# Mutations in a nanobody modelled against an OmpR family response regulator

A helical aspartate, the first of three consecutive acidic residues, marked the site studied on the target, a DNA-binding response regulator of the OmpR family. All structures and binding effects were computed rather than measured.

Target sequence: MRKTVLVVEDEFLIAMDLKLLLERHGWWVLGPAASVEEALALMDEELPAVAILDVTLRDGTVSLVAEALRAEDIPFVVASAYDKPEHVGGEILAGAPNVGKPTDQRLLLAALEQAIYRMNGTSLPLDP

Starting nanobody (VHH) sequence: QGQLVESGGGLVQPGGSLRLSCADAGDTRSAKLMAWYRQAPGKERELVARISYIGRTFYADFVKGRFTISRDNAKSTLYLQMNSLKPEDTAMYYCARRVPRGLSGNIYYWGQGTRVTVSA

Folding the sequences together gives this model.
Amino acid sequence: MRKTVLVVEDEFLIAMDLKLLLERHGWWVLGPAASVEEALALMDEELPAVAILDVTLRDGTVSLVAEALRAEDIPFVVASAYDKPEHVGGEILAGAPNVGKPTDQRLLLAALEQAIYRMNGTSLPLDP
Amino acid sequence: QGQLVESGGGLVQPGGSLRLSCADAGDTRSAKLMAWYRQAPGKERELVARISYIGRTFYADFVKGRFTISRDNAKSTLYLQMNSLKPEDTAMYYCARRVPRGLSGNIYYWGQGTRVTVSA
Repeated sequence: MRKTVLVVEDEFLIAMDLKLLLERHGWWVLGPAASVEEALALMDEELPAVAILDVTLRDGTVSLVAEALRAEDIPFVVASAYDKPEHVGGEILAGAPNVGKPTDQRLLLAALEQAIYRMNGTSLPLDP
Repeated sequence: QGQLVESGGGLVQPGGSLRLSCADAGDTRSAKLMAWYRQAPGKERELVARISYIGRTFYADFVKGRFTISRDNAKSTLYLQMNSLKPEDTAMYYCARRVPRGLSGNIYYWGQGTRVTVSA
């Protein structure tokens, strides 16, 4: 079973650098998506295990993608130079880890693993 | 958790219509992607359609506009409207609800299925 990460980033070189980094470290990259609509269309076909969200995109802020992710209980991290990304991209971003811009590679990889671990931290029996 | 109970299957002539329903008696407060899958005898189970909690849909290519997935979140019910049915649509149809699990997106909880037979 593969680890799939959605990358939402509209600056092409940044997006490709992220893709190469993530693939080198065992991730399957969904996208990169350069727009809100592209990200949502990718999610219609496949849901990722985690996402990396740039806060502002050319077609608006990433808030709709974040809403769709939270609706499906998919964790995400934010890559933003802004101190409080929720003030730019909406309250839906509050509490999400911010890995910064420029993004430290080790910090990013650790944040993704931690986001997935938090979601899997509860062990619930499926049968009684 | 809860159970998924499919209904609405049956025998229909080619060109006919059926409407499948799936009642989800489980936790109705969780946002969940739901789907219809089908399995013909001797074949692998295959996706027919899926719908997110917010209503975004995806259809397998063979559907070609003939089927429509919908959901009523207030009633915790998933639907599949099947029009222009063909003999190759004959299969057991399964309702599926996504179970959020960390590494990959689509682990499903399955219903028991409802049979659709399309024959002349």

Residues were numbered sequentially along each chain, not by an antibody scheme. Each step mutated the current lead, the best nanobody up to that point.

Step 1. Ala31Arg was made in CDR1 of the starting design, which could not be placed reliably on the target. The predicted result was far better binding, and the variant became the current lead. Arg31 only grazed target Ala71, too little to explain the gain, although its positive charge may have suited the nearby target Glu72 and Asp73.

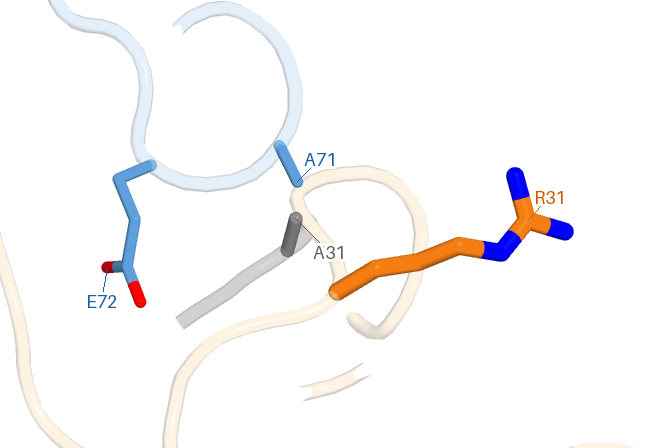
Ala31Arg beside target Ala71 and Glu72, with the old side chain gray, the new one orange and target residues blue. Only one of the repeated predictions is pictured each time, with dashes for its possible hydrogen bonds; a bond that most other predictions lack is treated as absent in the text.

Step 2. Arg50Lys in CDR2 was paired with Gly105Asn in CDR3. Arg50 had hydrogen-bonded to the backbone of target Asp44, and Gly105 had bonded backbone to backbone with target Leu47. In silico, the pair lowered affinity greatly, and it was dropped. No dependable pose remained. Lysine's shorter reach or crowding by asparagine could have been responsible.

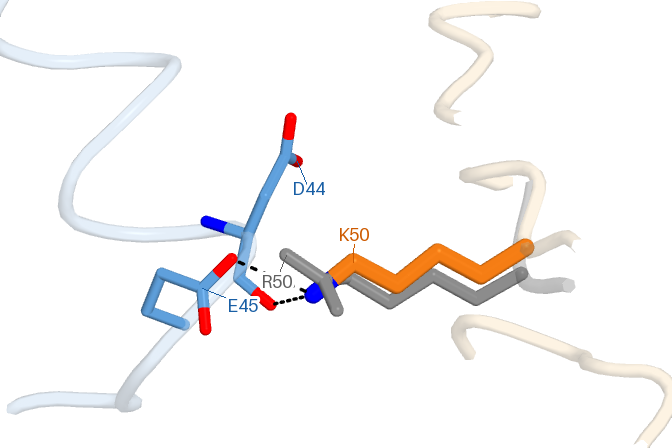
Arg50Lys with target Asp44 and Glu45.

Step 3. Leu33His changed a CDR1 residue whose backbone hydrogen-bonded to target Glu72. Judged against the current lead, the variant's modelled hold was far looser, so leucine stayed. The binding position became uncertain, perhaps because a polar ring fitted poorly and displaced that backbone.

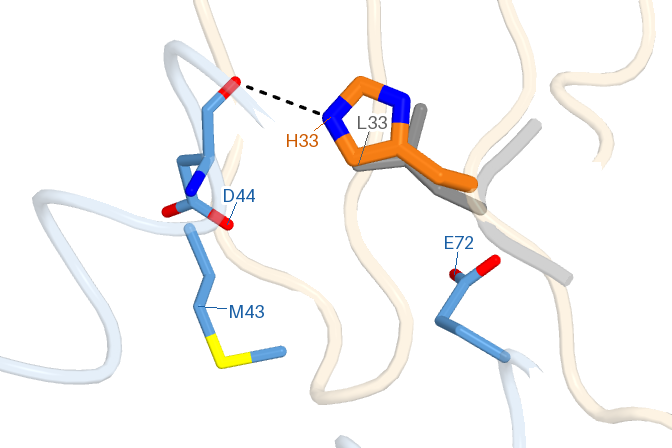
Leu33His with target Met43, Asp44 and Glu72.

Step 4. Arg56Leu replaced a CDR2 residue that formed salt bridges with target Glu37 and Asp44 and lay against Leu40 and Asp44. The computed binding outlook was strongly negative, and arginine was kept. The variant found no convincing placement, probably because leucine offered nonpolar surface but no charge to pair with the acidic helix.

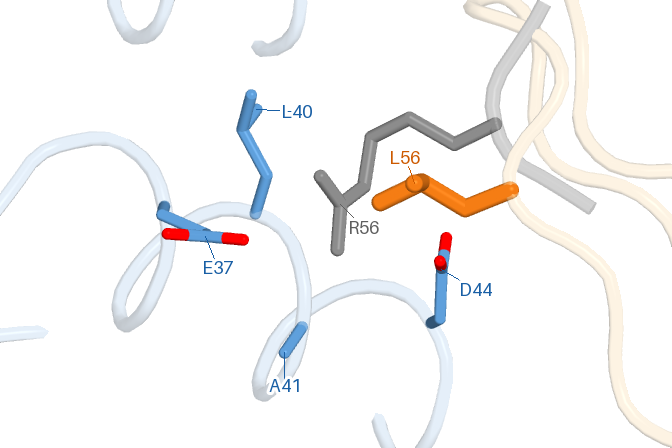
Arg56Leu with target Glu37, Leu40, Ala41 and Asp44.

Step 5. Lys32His altered a CDR1 residue that rested on target Glu72 and formed a salt bridge with Asp73. The prediction came out about equivalent to the current lead, which was retained. His32 still rested on target Glu72 and also hydrogen-bonded to it, which may have offset the lost salt bridge.

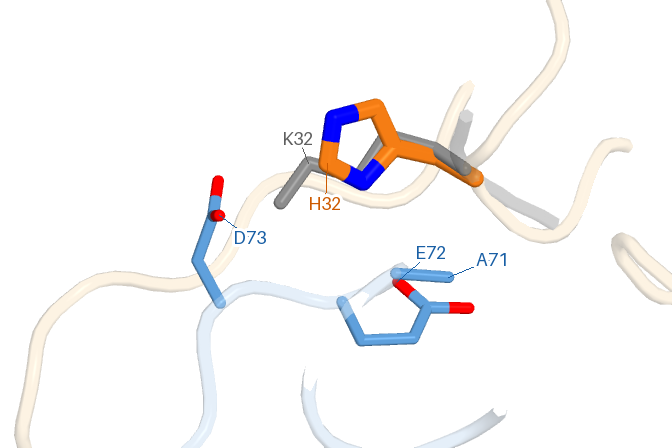
Lys32His with target Ala71, Glu72 and Asp73.

Step 6. Arg31Met exchanged the CDR1 arginine that grazed target Ala71. It was predicted to lower affinity and was not kept. Met31 did pack against Ala71, suggesting that charge mattered more at this position than nonpolar contact.

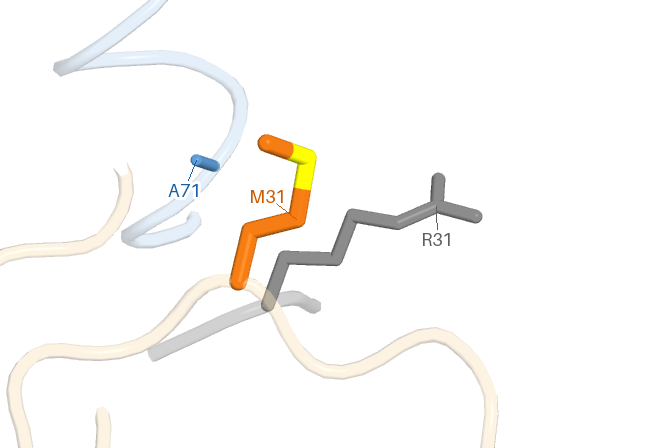
Arg31Met with target Ala71.

Step 7. Ile54Leu reshaped a CDR2 side chain that lay against target Leu40. The modelled hold was firmer, and the variant became the current lead. Leu54 kept that contact, while binder Tyr53 gained packing with target Glu67, and binder Pro100 with target Met119. Moving the branch point away from the backbone may have let the nanobody settle more closely.

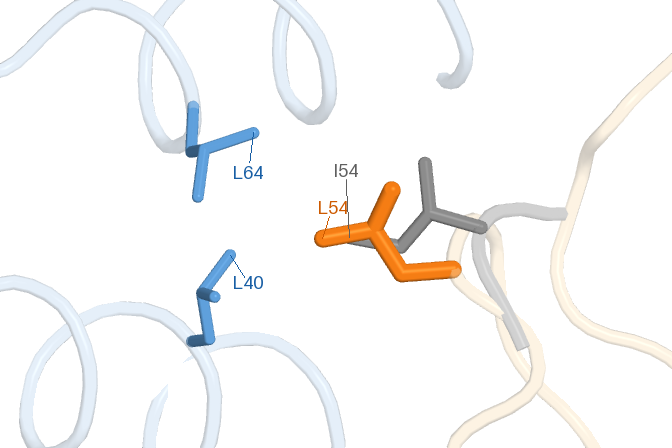
Ile54Leu with target Leu40 and Leu64.

Step 8. Gly105Leu added a side chain where the CDR3 backbone bonded to that of target Leu47. The predicted outlook was much poorer, and glycine stayed. Leu105 lost that bond and merely brushed target Met1 and Leu47. Binder Arg50 also lost its hydrogen bond to target Asp44, and binder Pro100 and Ser104 their packing with target Met119 and Thr4, respectively. The close approach of the backbones probably left no room for bulk.

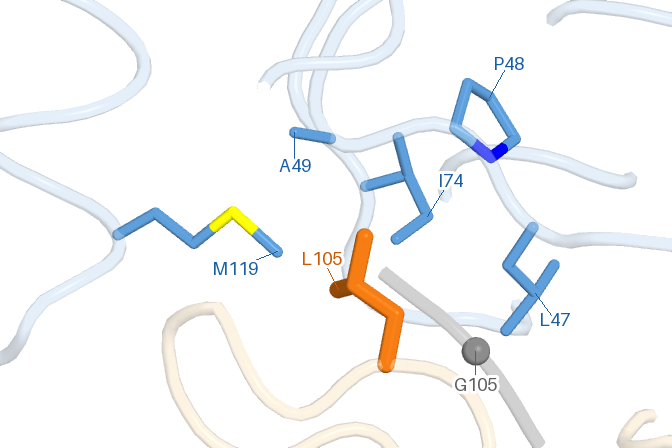
Gly105Leu near target Leu47, Pro48 and Ala49, with the old binder laid onto the new pose.

Step 9. Arg56Glu in CDR2 accompanied Pro100Thr in CDR3. Arg56 had paired with target Glu37 and Asp44 and touched Leu40, while Pro100 had rested on target Met119. The computed comparison was far worse, and both mutations were discarded. No reliable pose emerged. Charge repulsion at position 56 would fit step 4, but the threonine's share could not be separated.

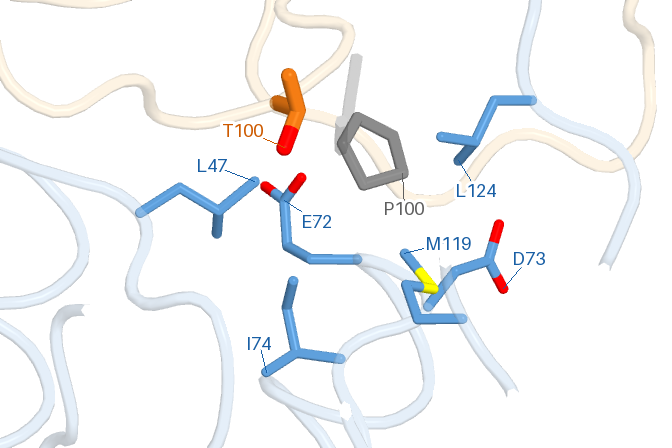
Pro100Thr near target Asp73, Ile74 and Met119, with the variant laid onto the earlier design's pose.

Step 10. Ser104Gly and Ile107Ala shortened CDR3 side chains. Ser104 had hydrogen-bonded to the backbone of target Arg2 and had both bonded to and packed against Thr4, whereas Ile107 had scarcely reached target Met1. In silico, the pair raised affinity, giving a new current lead. Gly104 lightly touched target Thr4 and Leu47 through Ala49, and Ala107 made no lasting contact. Binder Leu103 gained a bond between its backbone and that of target Thr4, and binder Arg50 packed against target Asp44, although Pro100 lost its packing with target Met119. The loop may have found a better backbone alignment, but neither mutation was tested alone.

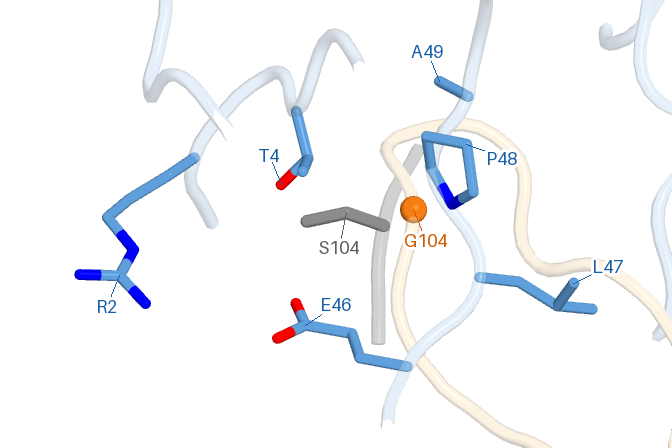
Ser104Gly with target Arg2, Thr4, Leu47, Pro48 and Ala49.

Step 11. Tyr53Ile removed a CDR2 ring that lay on target Ala71. Against the current lead, the predicted hold was much looser, and tyrosine was retained. Ile53 hardly reached Ala71, and binder Lys32 lost its packing with target Glu72. The broad ring probably helped seat this edge of the interface.

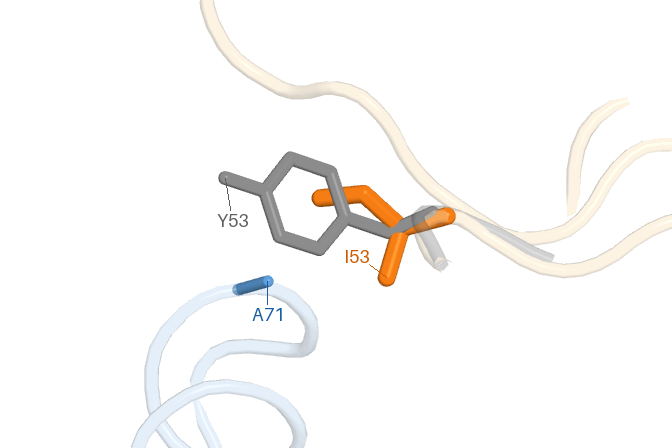
Tyr53Ile with target Ala71.

Step 12. Leu103Tyr enlarged a CDR3 residue that packed against target Lys3 and shared a backbone hydrogen bond with Thr4. The computed outlook was neutral, and the current lead stood. Tyr103 kept both interactions and also reached target Met1 and Ile116, extra packing that apparently brought no net benefit.

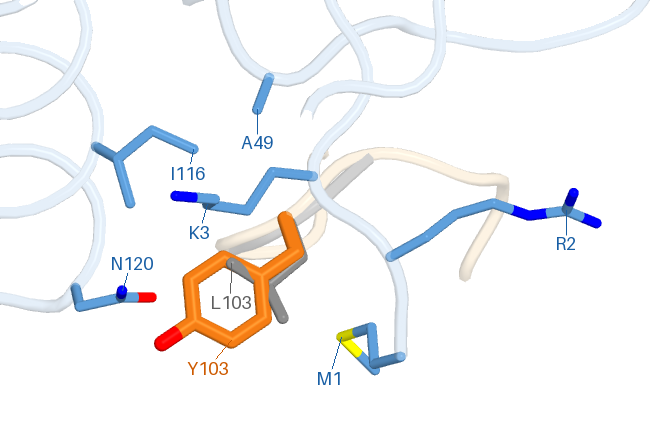
Leu103Tyr with target Met1, Lys3 and Ile116.

Step 13. Gly102Ser changed a CDR3 residue in light contact with target Ala49, Ile116, Met119 and Asn120. Predicted binding was far worse, and glycine was kept. Ser102 had no stable contact, and the nanobody shifted. Binder Ser52 now bonded to target Asp44 and binder Arg101 met target Met1 and Leu47, but binder Lys32 and Leu33 lost their interactions with the target's Glu72–Asp73 patch. The loop may have needed glycine's small size or backbone freedom.

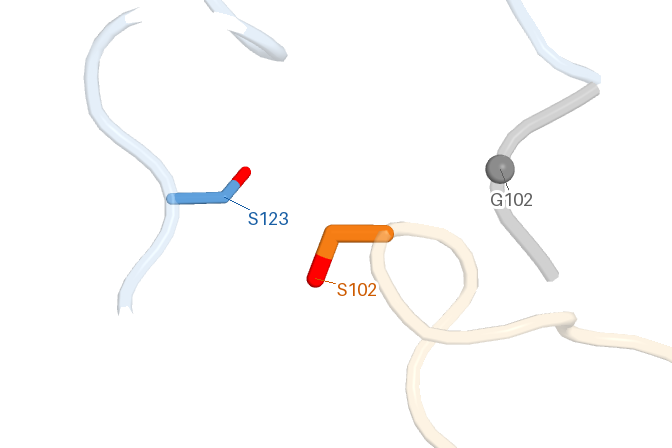
Gly102Ser near target Ser123, with the old binder laid onto the new pose.

Step 14. Arg56His in CDR2 was combined with Asn106Met in CDR3. Arg56 had engaged target Glu37, Leu40 and Asp44, and Asn106 had hydrogen-bonded to the backbone of target Glu45 and Leu47. The pair was predicted to lower affinity sharply and was set aside. His56 only skimmed target Asp44, and Met106 target Glu45 through Leu47. Binder Arg50 lost its contacts with target Asp44, while binder Tyr109 gained packing with target Pro128. The missing polar interactions probably explained the decline, though either mutation could have dominated.

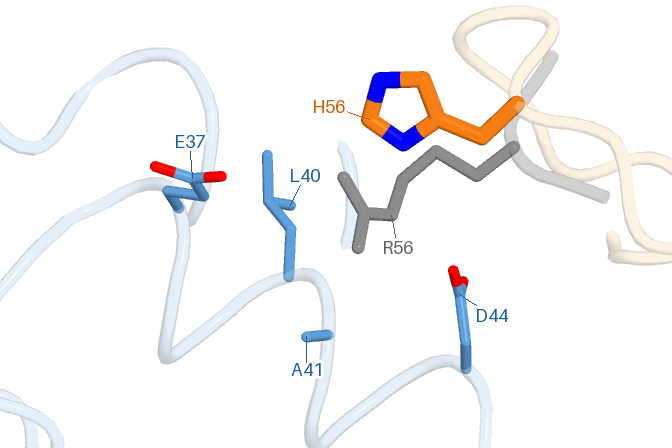
Arg56His with target Glu37, Leu40, Ala41 and Asp44.

Step 15. Pro100Val replaced a CDR3 residue that now only brushed target Leu47, Glu72, Asp73 and Ile74. The modelled hold was looser than that of the current lead, so proline stayed. Val100 packed against target Asp73, Ile74 and Met119, but binder Arg50 lost its packing with target Asp44, and binder Asn106 its bond to target Leu47. Proline's rigidity may have supported contacts elsewhere.

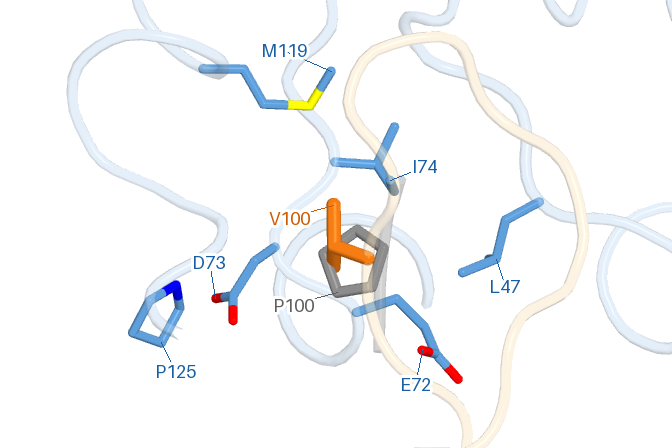
Pro100Val with target Leu47, Asp73, Ile74 and Met119.

Step 16. Lys32Arg in CDR1 accompanied Leu103Ile in CDR3. Lys32 had bonded to the backbone of target Ala71, rested on Glu72 and paired with Asp73, while Leu103 had engaged target Lys3 and Thr4. The predicted outlook was neutral, and neither mutation was adopted. Arg32 kept all but the Ala71 bond, and Ile103 kept leucine's contacts and added target Met1. Both conservative changes seemingly preserved the chemistry that mattered.

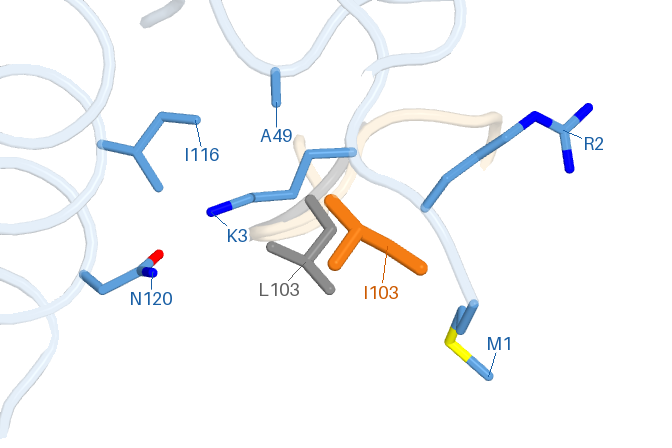
Leu103Ile with target Met1, Arg2 and Lys3.

The best design overall came from step 10. It carried Ala31Arg, Ile54Leu, Ser104Gly and Ile107Ala, had a confidently modelled interface, and was predicted to bind far better than the start.

Final sequence: QGQLVESGGGLVQPGGSLRLSCADAGDTRSRKLMAWYRQAPGKERELVARISYLGRTFYADFVKGRFTISRDNAKSTLYLQMNSLKPEDTAMYYCARRVPRGLGGNAYYWGQGTRVTVSA

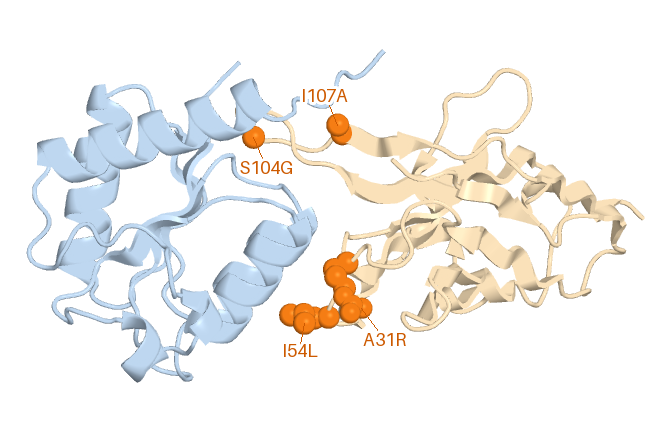
The whole final complex, with the target pale blue, the binder pale orange and side chains that differ from the start as orange spheres.

The predictions favored positive side chains facing the target's acidic surface. Binder Arg56 paired with target Glu37 and Asp44, binder Arg50 with target Glu45, and binder Arg98, which was never varied, with target Glu72. Arginine was also preferred at position 31, whereas position 32 tolerated histidine and, in a double mutant, arginine. For packing, they favored leucine at 54 against target Leu40 and Leu64, leucine at 33 against target Asp44, and tyrosine at 53 over target Ala71.

In CDR3, they favored backbone pairing of binder positions 103 and 105 with target Thr4 and Leu47, respectively. The preferred loop had proline at 100, glycine at 102 and 105, and a hydrogen-bonding asparagine at 106. Small residues at 104 and 107 helped as a pair, and 103 accepted several large hydrophobic side chains. The predictions argued against removing the charge at 56, adding side chains at 102 or 105, or trading polar contacts and loop shape for extra nonpolar packing.